User: The target is a Streptococcus protein containing a prolyl-tRNA synthetase associated domain, and the binder is a 74-residue minibinder.

Target: MLYTSDIFTDKPDTFQSELQENVYHVLEELSISYQRVETAPVISMEDCKAIDEKLNMKMVKTLFLCNRQKTKFYLFVTEGEKTFETKAFSQALEIARVSFVPKELFEEMLQTKIGAATIFSALVDKENKIQVVLDSDILANDYYGCSDGTRTGYLKLKTDDVMRKFLTFAKHEPLIIEV

Starting design: MEKLTKEELKELVKKSPEFYNYIYAQQHGFPGEATEEQLYNFLASLYDEFDDRPEFIERIQETAKDNGFDLELF

Here is the predicted structure of the unmutated complex.
């Protein structure tokens, strides 16, 4: 079973990355309350379920997508257990079928690694090159579970705080789709 | 147009497991290694999204090239 820490409500003593540090600083700046755990590196869906059980939440799935020309980028948030289909996503936005963003570009644009994608990467998108897209299903949940930008730190937040406080601060107005 | 068979999809996974694990990880949002069964189920689901075999092959080859994989086909 995956190692998980006790639940904390304050920021870590040290940070693994600049993104992780920025996440906790913005949460403090915006007075957004959270619960978090520290974990061994997450490598499976079973690991995600252990975290969900510890924090009593449902972790979202966050996908980074682009058009074939790699000139339009989408950060899509959906429910973790929901099957993602590129055709359905693209049809809902009325765009050509999307691709997954290549690794080097993914890491450059989101300032994190595959497996640690997070809505908080909107903080580093200063030129607003990334369109945040939300599955309407996640808006029905009172709580939002996600990575803190690492593979070893996970957050439980109020959905309204993410959608109304954080995305406004990050100047990323979301598109909401049904898939 | 002739559809890829279950056996052909399994062979694709077996010939290039590192590539299919990579795109599996992207779609599932974690860096771990998937089992061959997970990779097969994932690839089968992805293939079902395409109208024809040539389009599917073109897109997976393009993805592999973009990510520096030398994709081995049939």
């Amino acid at each position: 079973m995956l190692y998980t820490s006790d639940i904390f409500t304050d920021k870590p003593d040290t940070f693994q990355s600049e993104l992780q540090e920025n996440v906790y600083h913005v949460l403090e700046e915006l007075s957004i309350s959270y619960q978090r755990v520290e974990t061994a590196p997450v490598i499976s869906m079973e690991d995600c379920k252990a975290i969900d059980e510890k924090l009593n939440m449902k972790m979202v799935k966050t996908l980074f997508l682009c058009n074939r020309q790699k000139t339009k980028f989408y950060l899509f948030v959906t429910e973790g257990e929901k099957t993602f289909e590129t055709k359905a996503f693209s049809q809902a936005l009325e765009i050509a079928r999307v691709s997954f963003v290549p690794k080097e570009l993914f890491e450059e644009m989101l300032q994190t690694k595959i497996g640690a994608a997070t809505i908080f990467s909107a903080l580093v998108d200063k030129e607003n090159k990334i369109q945040v897209v939300l599955d309407s299903d996640i808006l029905a949940n009172d709580y939002y579970g996600c990575s803190d930008g690492t593979r070893t730190g996970y957050l439980k937040l109020k959905t309204d705080d993410v959608m109304r406080k954080f995305l406004t601060f990050a100047k990323h107005e979301p598109l909401i789709i049904e898939v | 147009m002739e559809k890829l068979t279950k056996e052909e999809l399994k062979e694709l996974v077996k010939k290039s497991p590192e590539f299919y694990n990579y795109i599996y990880a992207q779609q599932h949002g974690f860096p771990g290694e998937a089992t061959e069964e997970q990779l097969y189920n994932f690839l089968a689901s992805l293939y079902d999204e395409f109208d024809d075999r040539p389009e599917f092959i073109e897109r997976i080859q393009e993805t592999a090239k973009d990510n520096g994989f030398d994709l081995e086909l049939f």

How does the binder sit?

Advisor: Every structure and outcome here is computed, with nothing measured in an assay. On binder helix 2, Tyr22, Gln26 and Gln27 hydrogen-bond to the target's backbone, and Gln26 rests against target Phe100 and Ile114. In the following loop, Phe30 covers target Ile43 to Met45.

Binder Glu49, on helix 3, hydrogen-bonds to target Thr86 and Lys87 and pairs with Arg97. Binder Phe50 leans on that arginine, while Asp51 pairs with target Lys87. On helix 4, Glu58 and Glu62 form salt bridges with target Arg68, and Asp66 with target Lys70.

User: In the first round, are Glu49→Asp and Arg59→Leu likely to strengthen binding?

Advisor: No, they probably weaken it. Asp49 keeps the glutamate's polar contacts but sits near the like charge of target Glu85. Leu59 loses the arginine's hydrogen bonds to target Ser99 and the Arg97 backbone. Either substitution could be responsible.

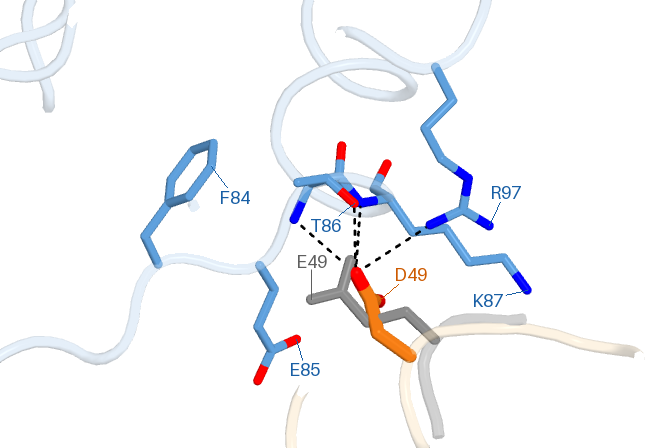
Glu49→Asp beside target Glu85, Thr86, Lys87 and Arg97, with the old side chain gray, the new one orange and target residues blue. In every panel, a dashed line is a polar contact in that particular model; some don't hold up in repeat predictions, and the text doesn't count them.

User: Is predicted binding worse or better with Gly29→Ala?

Advisor: Worse. Both residues only graze target Gly115, so contacts don't explain it. The binder's loop may need a backbone shape that glycine adopts more easily.

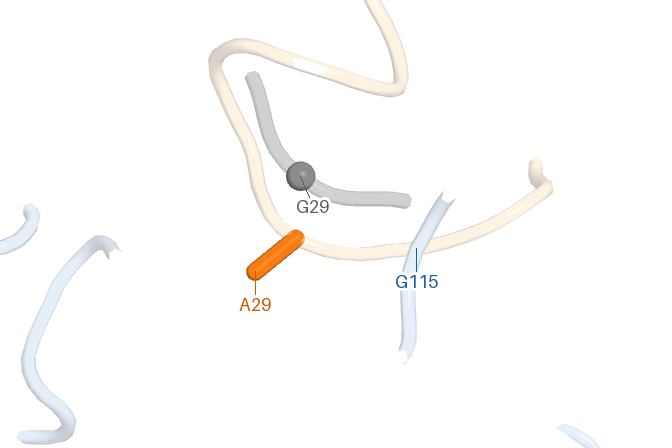
Gly29→Ala near target Gly115.

User: Is Glu58→Lys expected to increase affinity?

Advisor: No; a large decrease is expected. Glu58 pairs with target Arg68, whereas the variant cannot be placed reliably on the target. Turning that attraction into repulsion is a plausible cause.

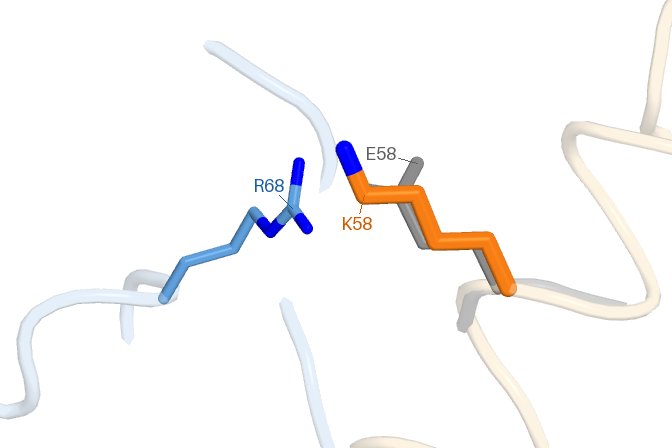
Glu58→Lys near target Arg68, with the variant overlaid on the earlier pose.

User: Does Gln27→Asn show enhanced predicted affinity over the starting design?

Advisor: Yes, enhanced, and it becomes the current lead. Asn27 keeps the hydrogen bond to the backbone of target Phe84 but now rests against Phe100 instead. The shorter amide may fit better between these aromatic residues.

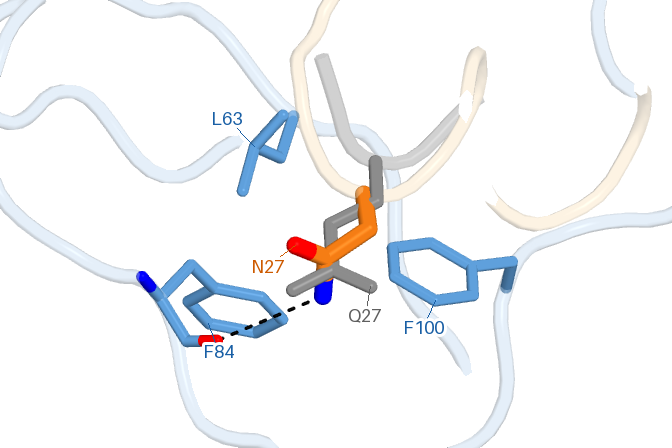
Gln27→Asn among target Leu63, Phe84 and Phe100.

User: Are Ile23→Leu and Phe30→Ile likely to strengthen binding?

Advisor: Yes, likely, and both carry forward. Position 23 has no lasting target contact either way. Ile30 stays against target Ser44 and Met45 but leaves Ile43, which now meets binder Glu33 through packing and a hydrogen bond between backbones. Binder Pro31 also reaches target Val42, although Tyr22 loses target Lys103 and Asp66 packs less against target Lys70. A smaller residue may let the loop settle, but neither substitution is tested alone.

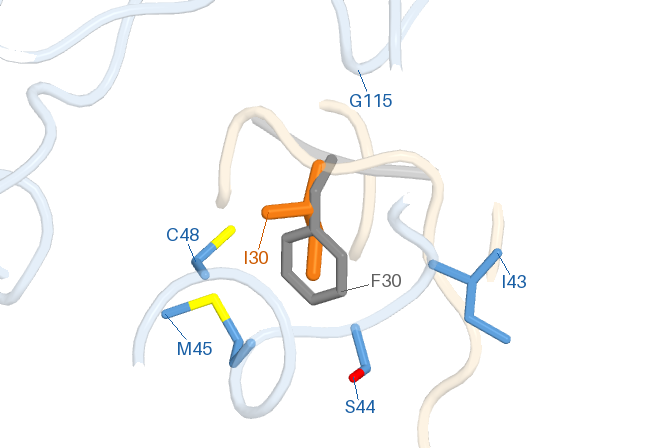
Phe30→Ile beside target Ile43, Ser44 and Met45.

User: Is modelled binding worse or better with Phe50→Gln?

Advisor: Much worse. The phenylalanine lies against target Arg97, which glutamine hardly reaches. Neighbouring binder Glu49 also loses its hydrogen bond to the backbone of target Lys87. The flat ring probably gives the arginine a surface that a flexible amide cannot.

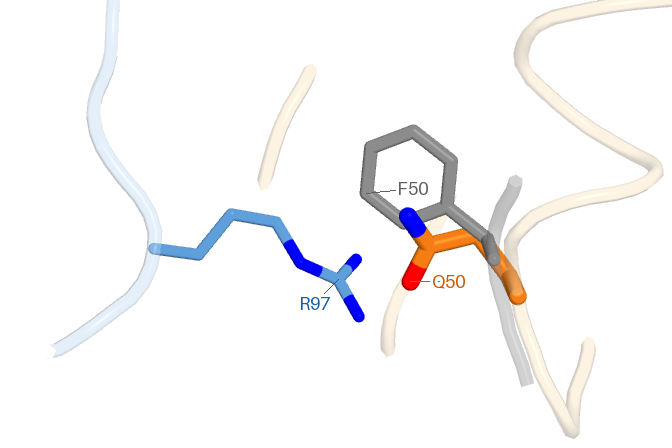
Phe50→Gln beside target Arg97.

User: Is Pro31→Ala expected to increase affinity?

Advisor: No; little change is expected, so the current lead stands. Alanine retains contact with target Ile43 and Arg151 but gives up Val42 and Gly115. The backbone hydrogen bond to target Ile43 moves from binder Glu33 to Gly32, suggesting that the loop adjusts.

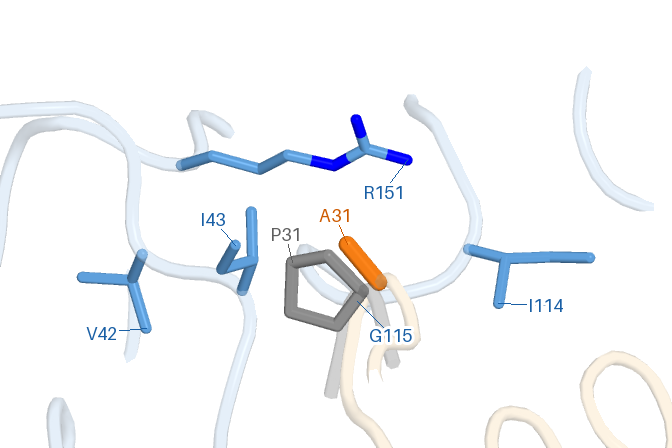
Pro31→Ala among target Val42, Ile43, Gly115 and Arg151.

User: Does the variant with Tyr22→Arg, His28→Met and Arg59→Lys show enhanced computed affinity over the current lead?

Advisor: No, greatly diminished, and its placement is uncertain. In the current lead, Tyr22 touches target Ile114, His28 skims target Met45, Lys61 and Leu63, and Arg59 hydrogen-bonds along target Arg97 to Ser99. Putting a charge beside the isoleucine or disturbing those bonds could hurt, but the effects cannot be separated.

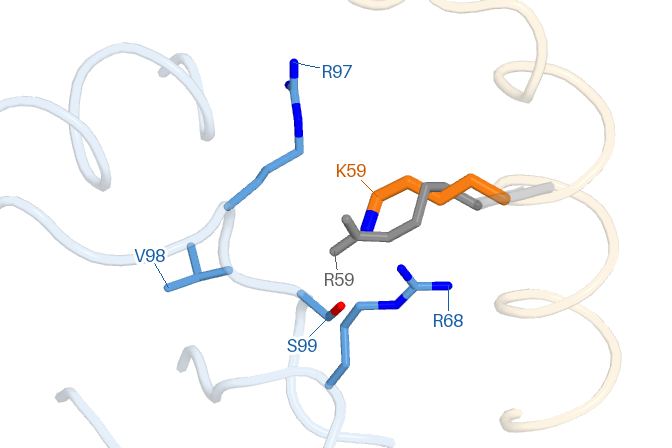
Arg59→Lys near target Arg68, Arg97, Val98 and Ser99, overlaid on the earlier pose.

User: Are Tyr22→Leu and His28→Ile likely to strengthen binding?

Advisor: No, they probably weaken it greatly. Both alter helix 2, replacing the ring against target Ile114 and a histidine with only glancing contacts. No dependable pose emerges, so there are no new contacts to explain the loss.

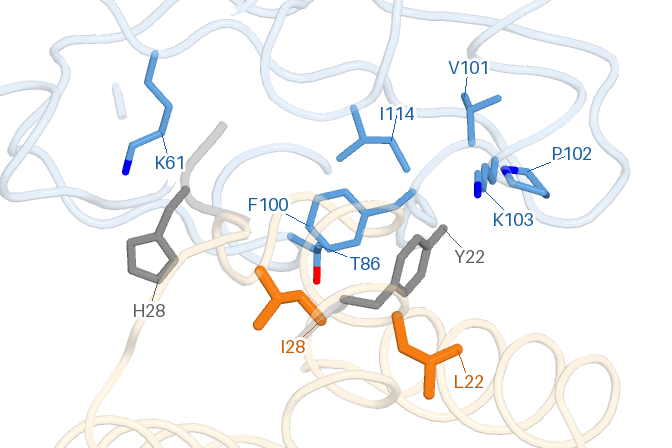
Tyr22→Leu and His28→Ile near target Lys61, Lys103 and Ile114, overlaid on the earlier pose.

User: Is predicted binding worse or better with Pro31→Ala plus Asp66→Ala?

Advisor: Worse. Ala66 still touches target Pro102 but cannot form the salt bridge with Lys70. Ala31 keeps only target Arg151 among the proline's partners. Since Pro31→Ala alone is about neutral, the missing charge pair is the likelier cause.

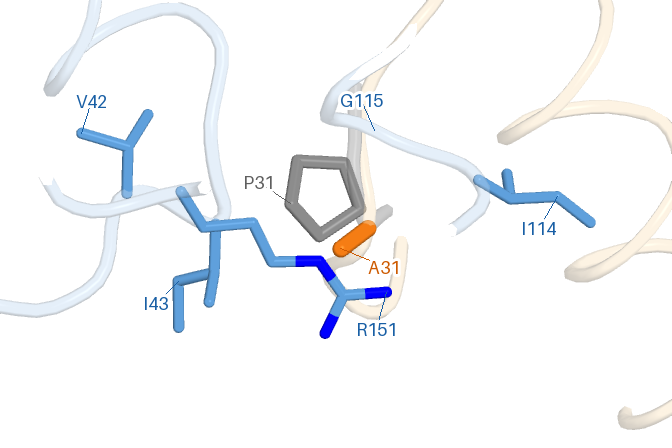
Pro31→Ala near target Val42, Ile43 and Arg151.

User: Are Tyr22→Leu, Pro31→Ala and Thr63→Gln expected to increase affinity?

Advisor: Yes, an increase is expected, and all three enter the current lead. On helix 4, Thr63 has no stable target contact, whereas the longer Gln63 reaches target Ser99 and hydrogen-bonds to the Phe100 backbone. Leu22 keeps target Ile114 and adds Lys103, while Ala31 holds target Ile43 and Arg151. The new hydrogen bond is an attractive explanation, though this round does not isolate it.

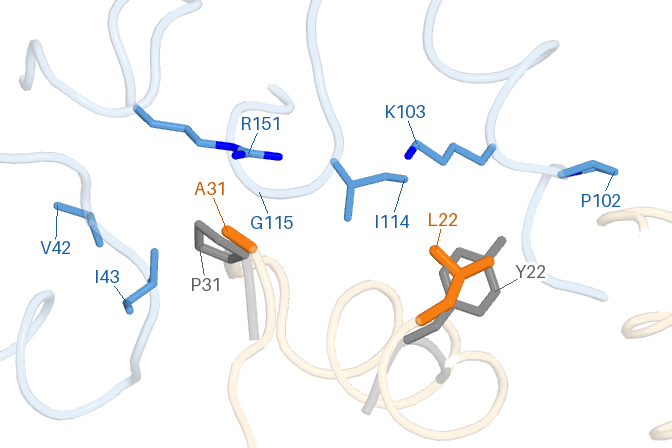
Pro31→Ala and Tyr22→Leu with target Ile43, Lys103, Ile114 and Arg151.

User: Does Arg59→Trp show enhanced predicted affinity over the current lead?

Advisor: No, comparable, so arginine stays. Tryptophan gives up hydrogen bonds to target Arg97 and Ser99, but bonds to the Val98 backbone and lies across Arg97, Ser99 and Phe100. It also removes a positive charge near target Arg68 and Arg97. The gains and losses may cancel.

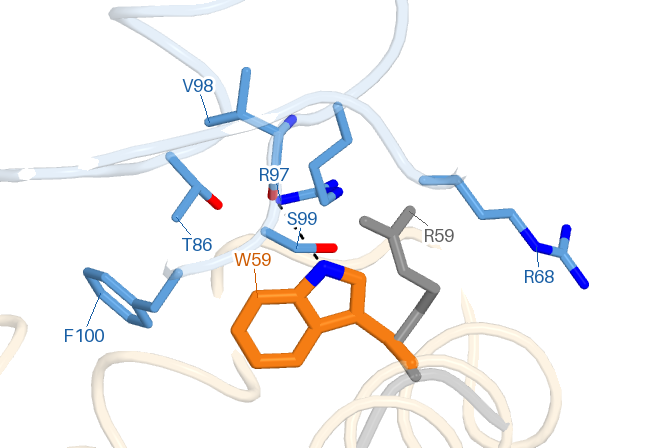
Arg59→Trp beside target Arg68 and Arg97 to Phe100.

User: Are His28→Ile and Glu62→Asp likely to strengthen binding?

Advisor: No, they are probably neutral, and neither is kept. Position 28 remains at the fringe of the interface, and Asp62 preserves the salt bridge with target Arg68. Charge may matter more there than length.

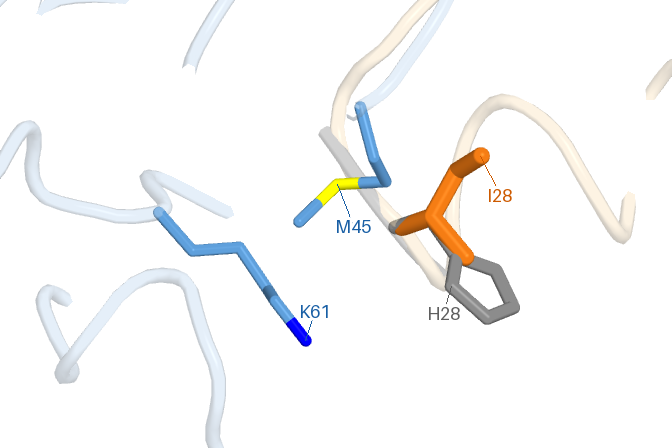
His28→Ile near target Met45 and Lys61.

User: Is computed binding worse or better with Leu23→Ala and Phe50→Leu?

Advisor: Far worse. Ala23 loses a faint contact with target Phe100. Leu50 scarcely meets target Arg97, and binder Glu49 loses its salt bridge and backbone hydrogen bond to that arginine. Together with the glutamine result, this suggests that position 50 needs its ring, although Ala23 may contribute.

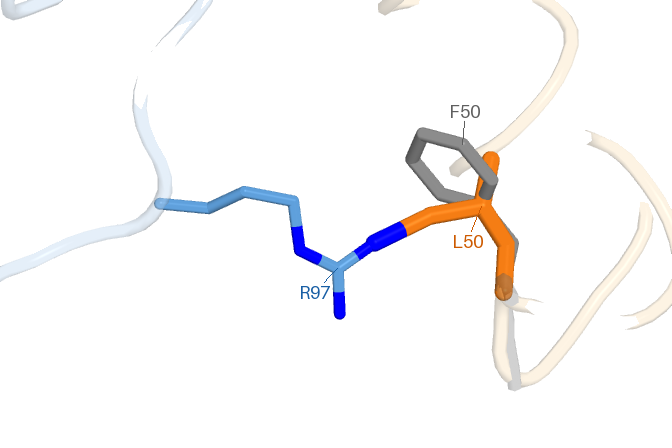
Phe50→Leu beside target Arg97.

User: Is His28→Ile alone expected to increase affinity?

Advisor: No; essentially no change is expected, and histidine stays. Isoleucine merely brushes target Lys61. Binder Ile30 gains target Cys48, while Ala31 trades target Arg151 for Ile114. Leu22 and Ile28 coexist here despite faring badly earlier, so their effect apparently depends on the surrounding sequence.

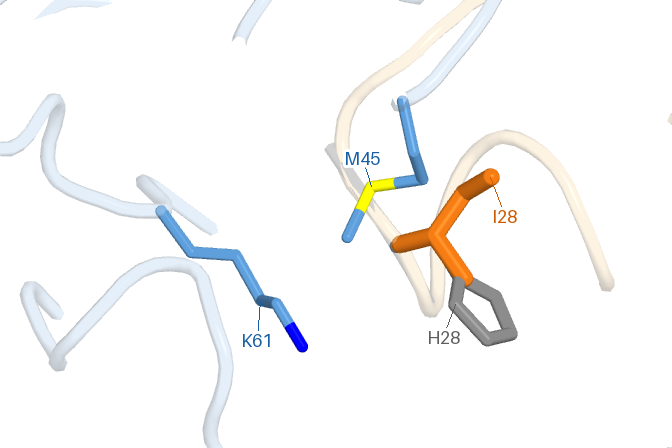
His28→Ile with target Met45 and Lys61.

User: Does Ser45→Lys show enhanced modelled affinity over the current lead?

Advisor: No, comparable, so it is not adopted. Serine on helix 3 has no persistent partner, while lysine reaches target Thr83. It forms no salt bridge with nearby target Glu85, and the added contact seems to offer little.

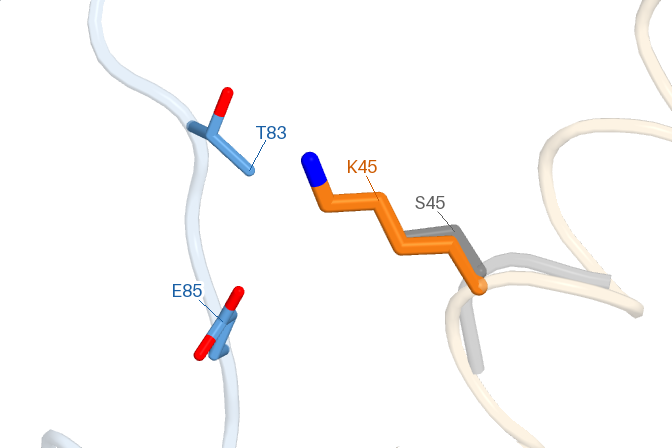
Ser45→Lys near target Thr83 and Glu85.

User: Which design is best overall?

Advisor: The one carrying Tyr22→Leu, Ile23→Leu, Gln27→Asn, Phe30→Ile, Pro31→Ala and Thr63→Gln. It is predicted to bind far better than the start, with a confidently modelled interface.

Final design: MEKLTKEELKELVKKSPEFYNLLYAQNHGIAGEATEEQLYNFLASLYDEFDDRPEFIERIQEQAKDNGFDLELF

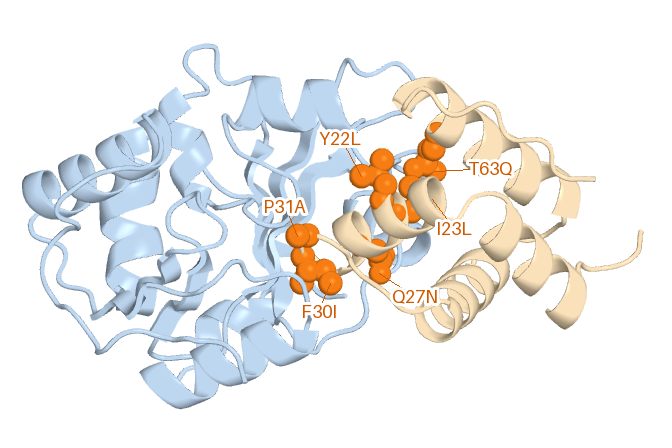
The final complex, with the target pale blue, the binder pale orange and side chains that differ from the start as orange spheres.

User: What does this target want from a binder?

Advisor: The predictions favor acidic binder residues facing the target's basic ones: Glu49 at Arg97, Asp51 at Lys87, Glu58 and either acid at position 62 at Arg68, and Asp66 at Lys70. They also favor the aromatic Phe50 against target Arg97.

Polar side chains at binder positions 26, 49, 63 and 67 reach the target's backbone. Position 59 accepts arginine or tryptophan, both large hydrogen-bond donors. The short amide Asn27 suits the space beside target Phe100. Aliphatic Leu22 and Ile30, each adopted alongside other substitutions, cover target Ile114 and Met45, respectively, while binder positions 28, 31 and 45 tolerate some change.

The predictions argue against reversing the binder's charge at 58, shrinking Phe50, replacing Gly29 with alanine and, less directly, removing the acid at 66 or the hydrogen bonding at 59. Changing 22 and 28 together calls for caution, since the outcome appears to depend on the rest of the design.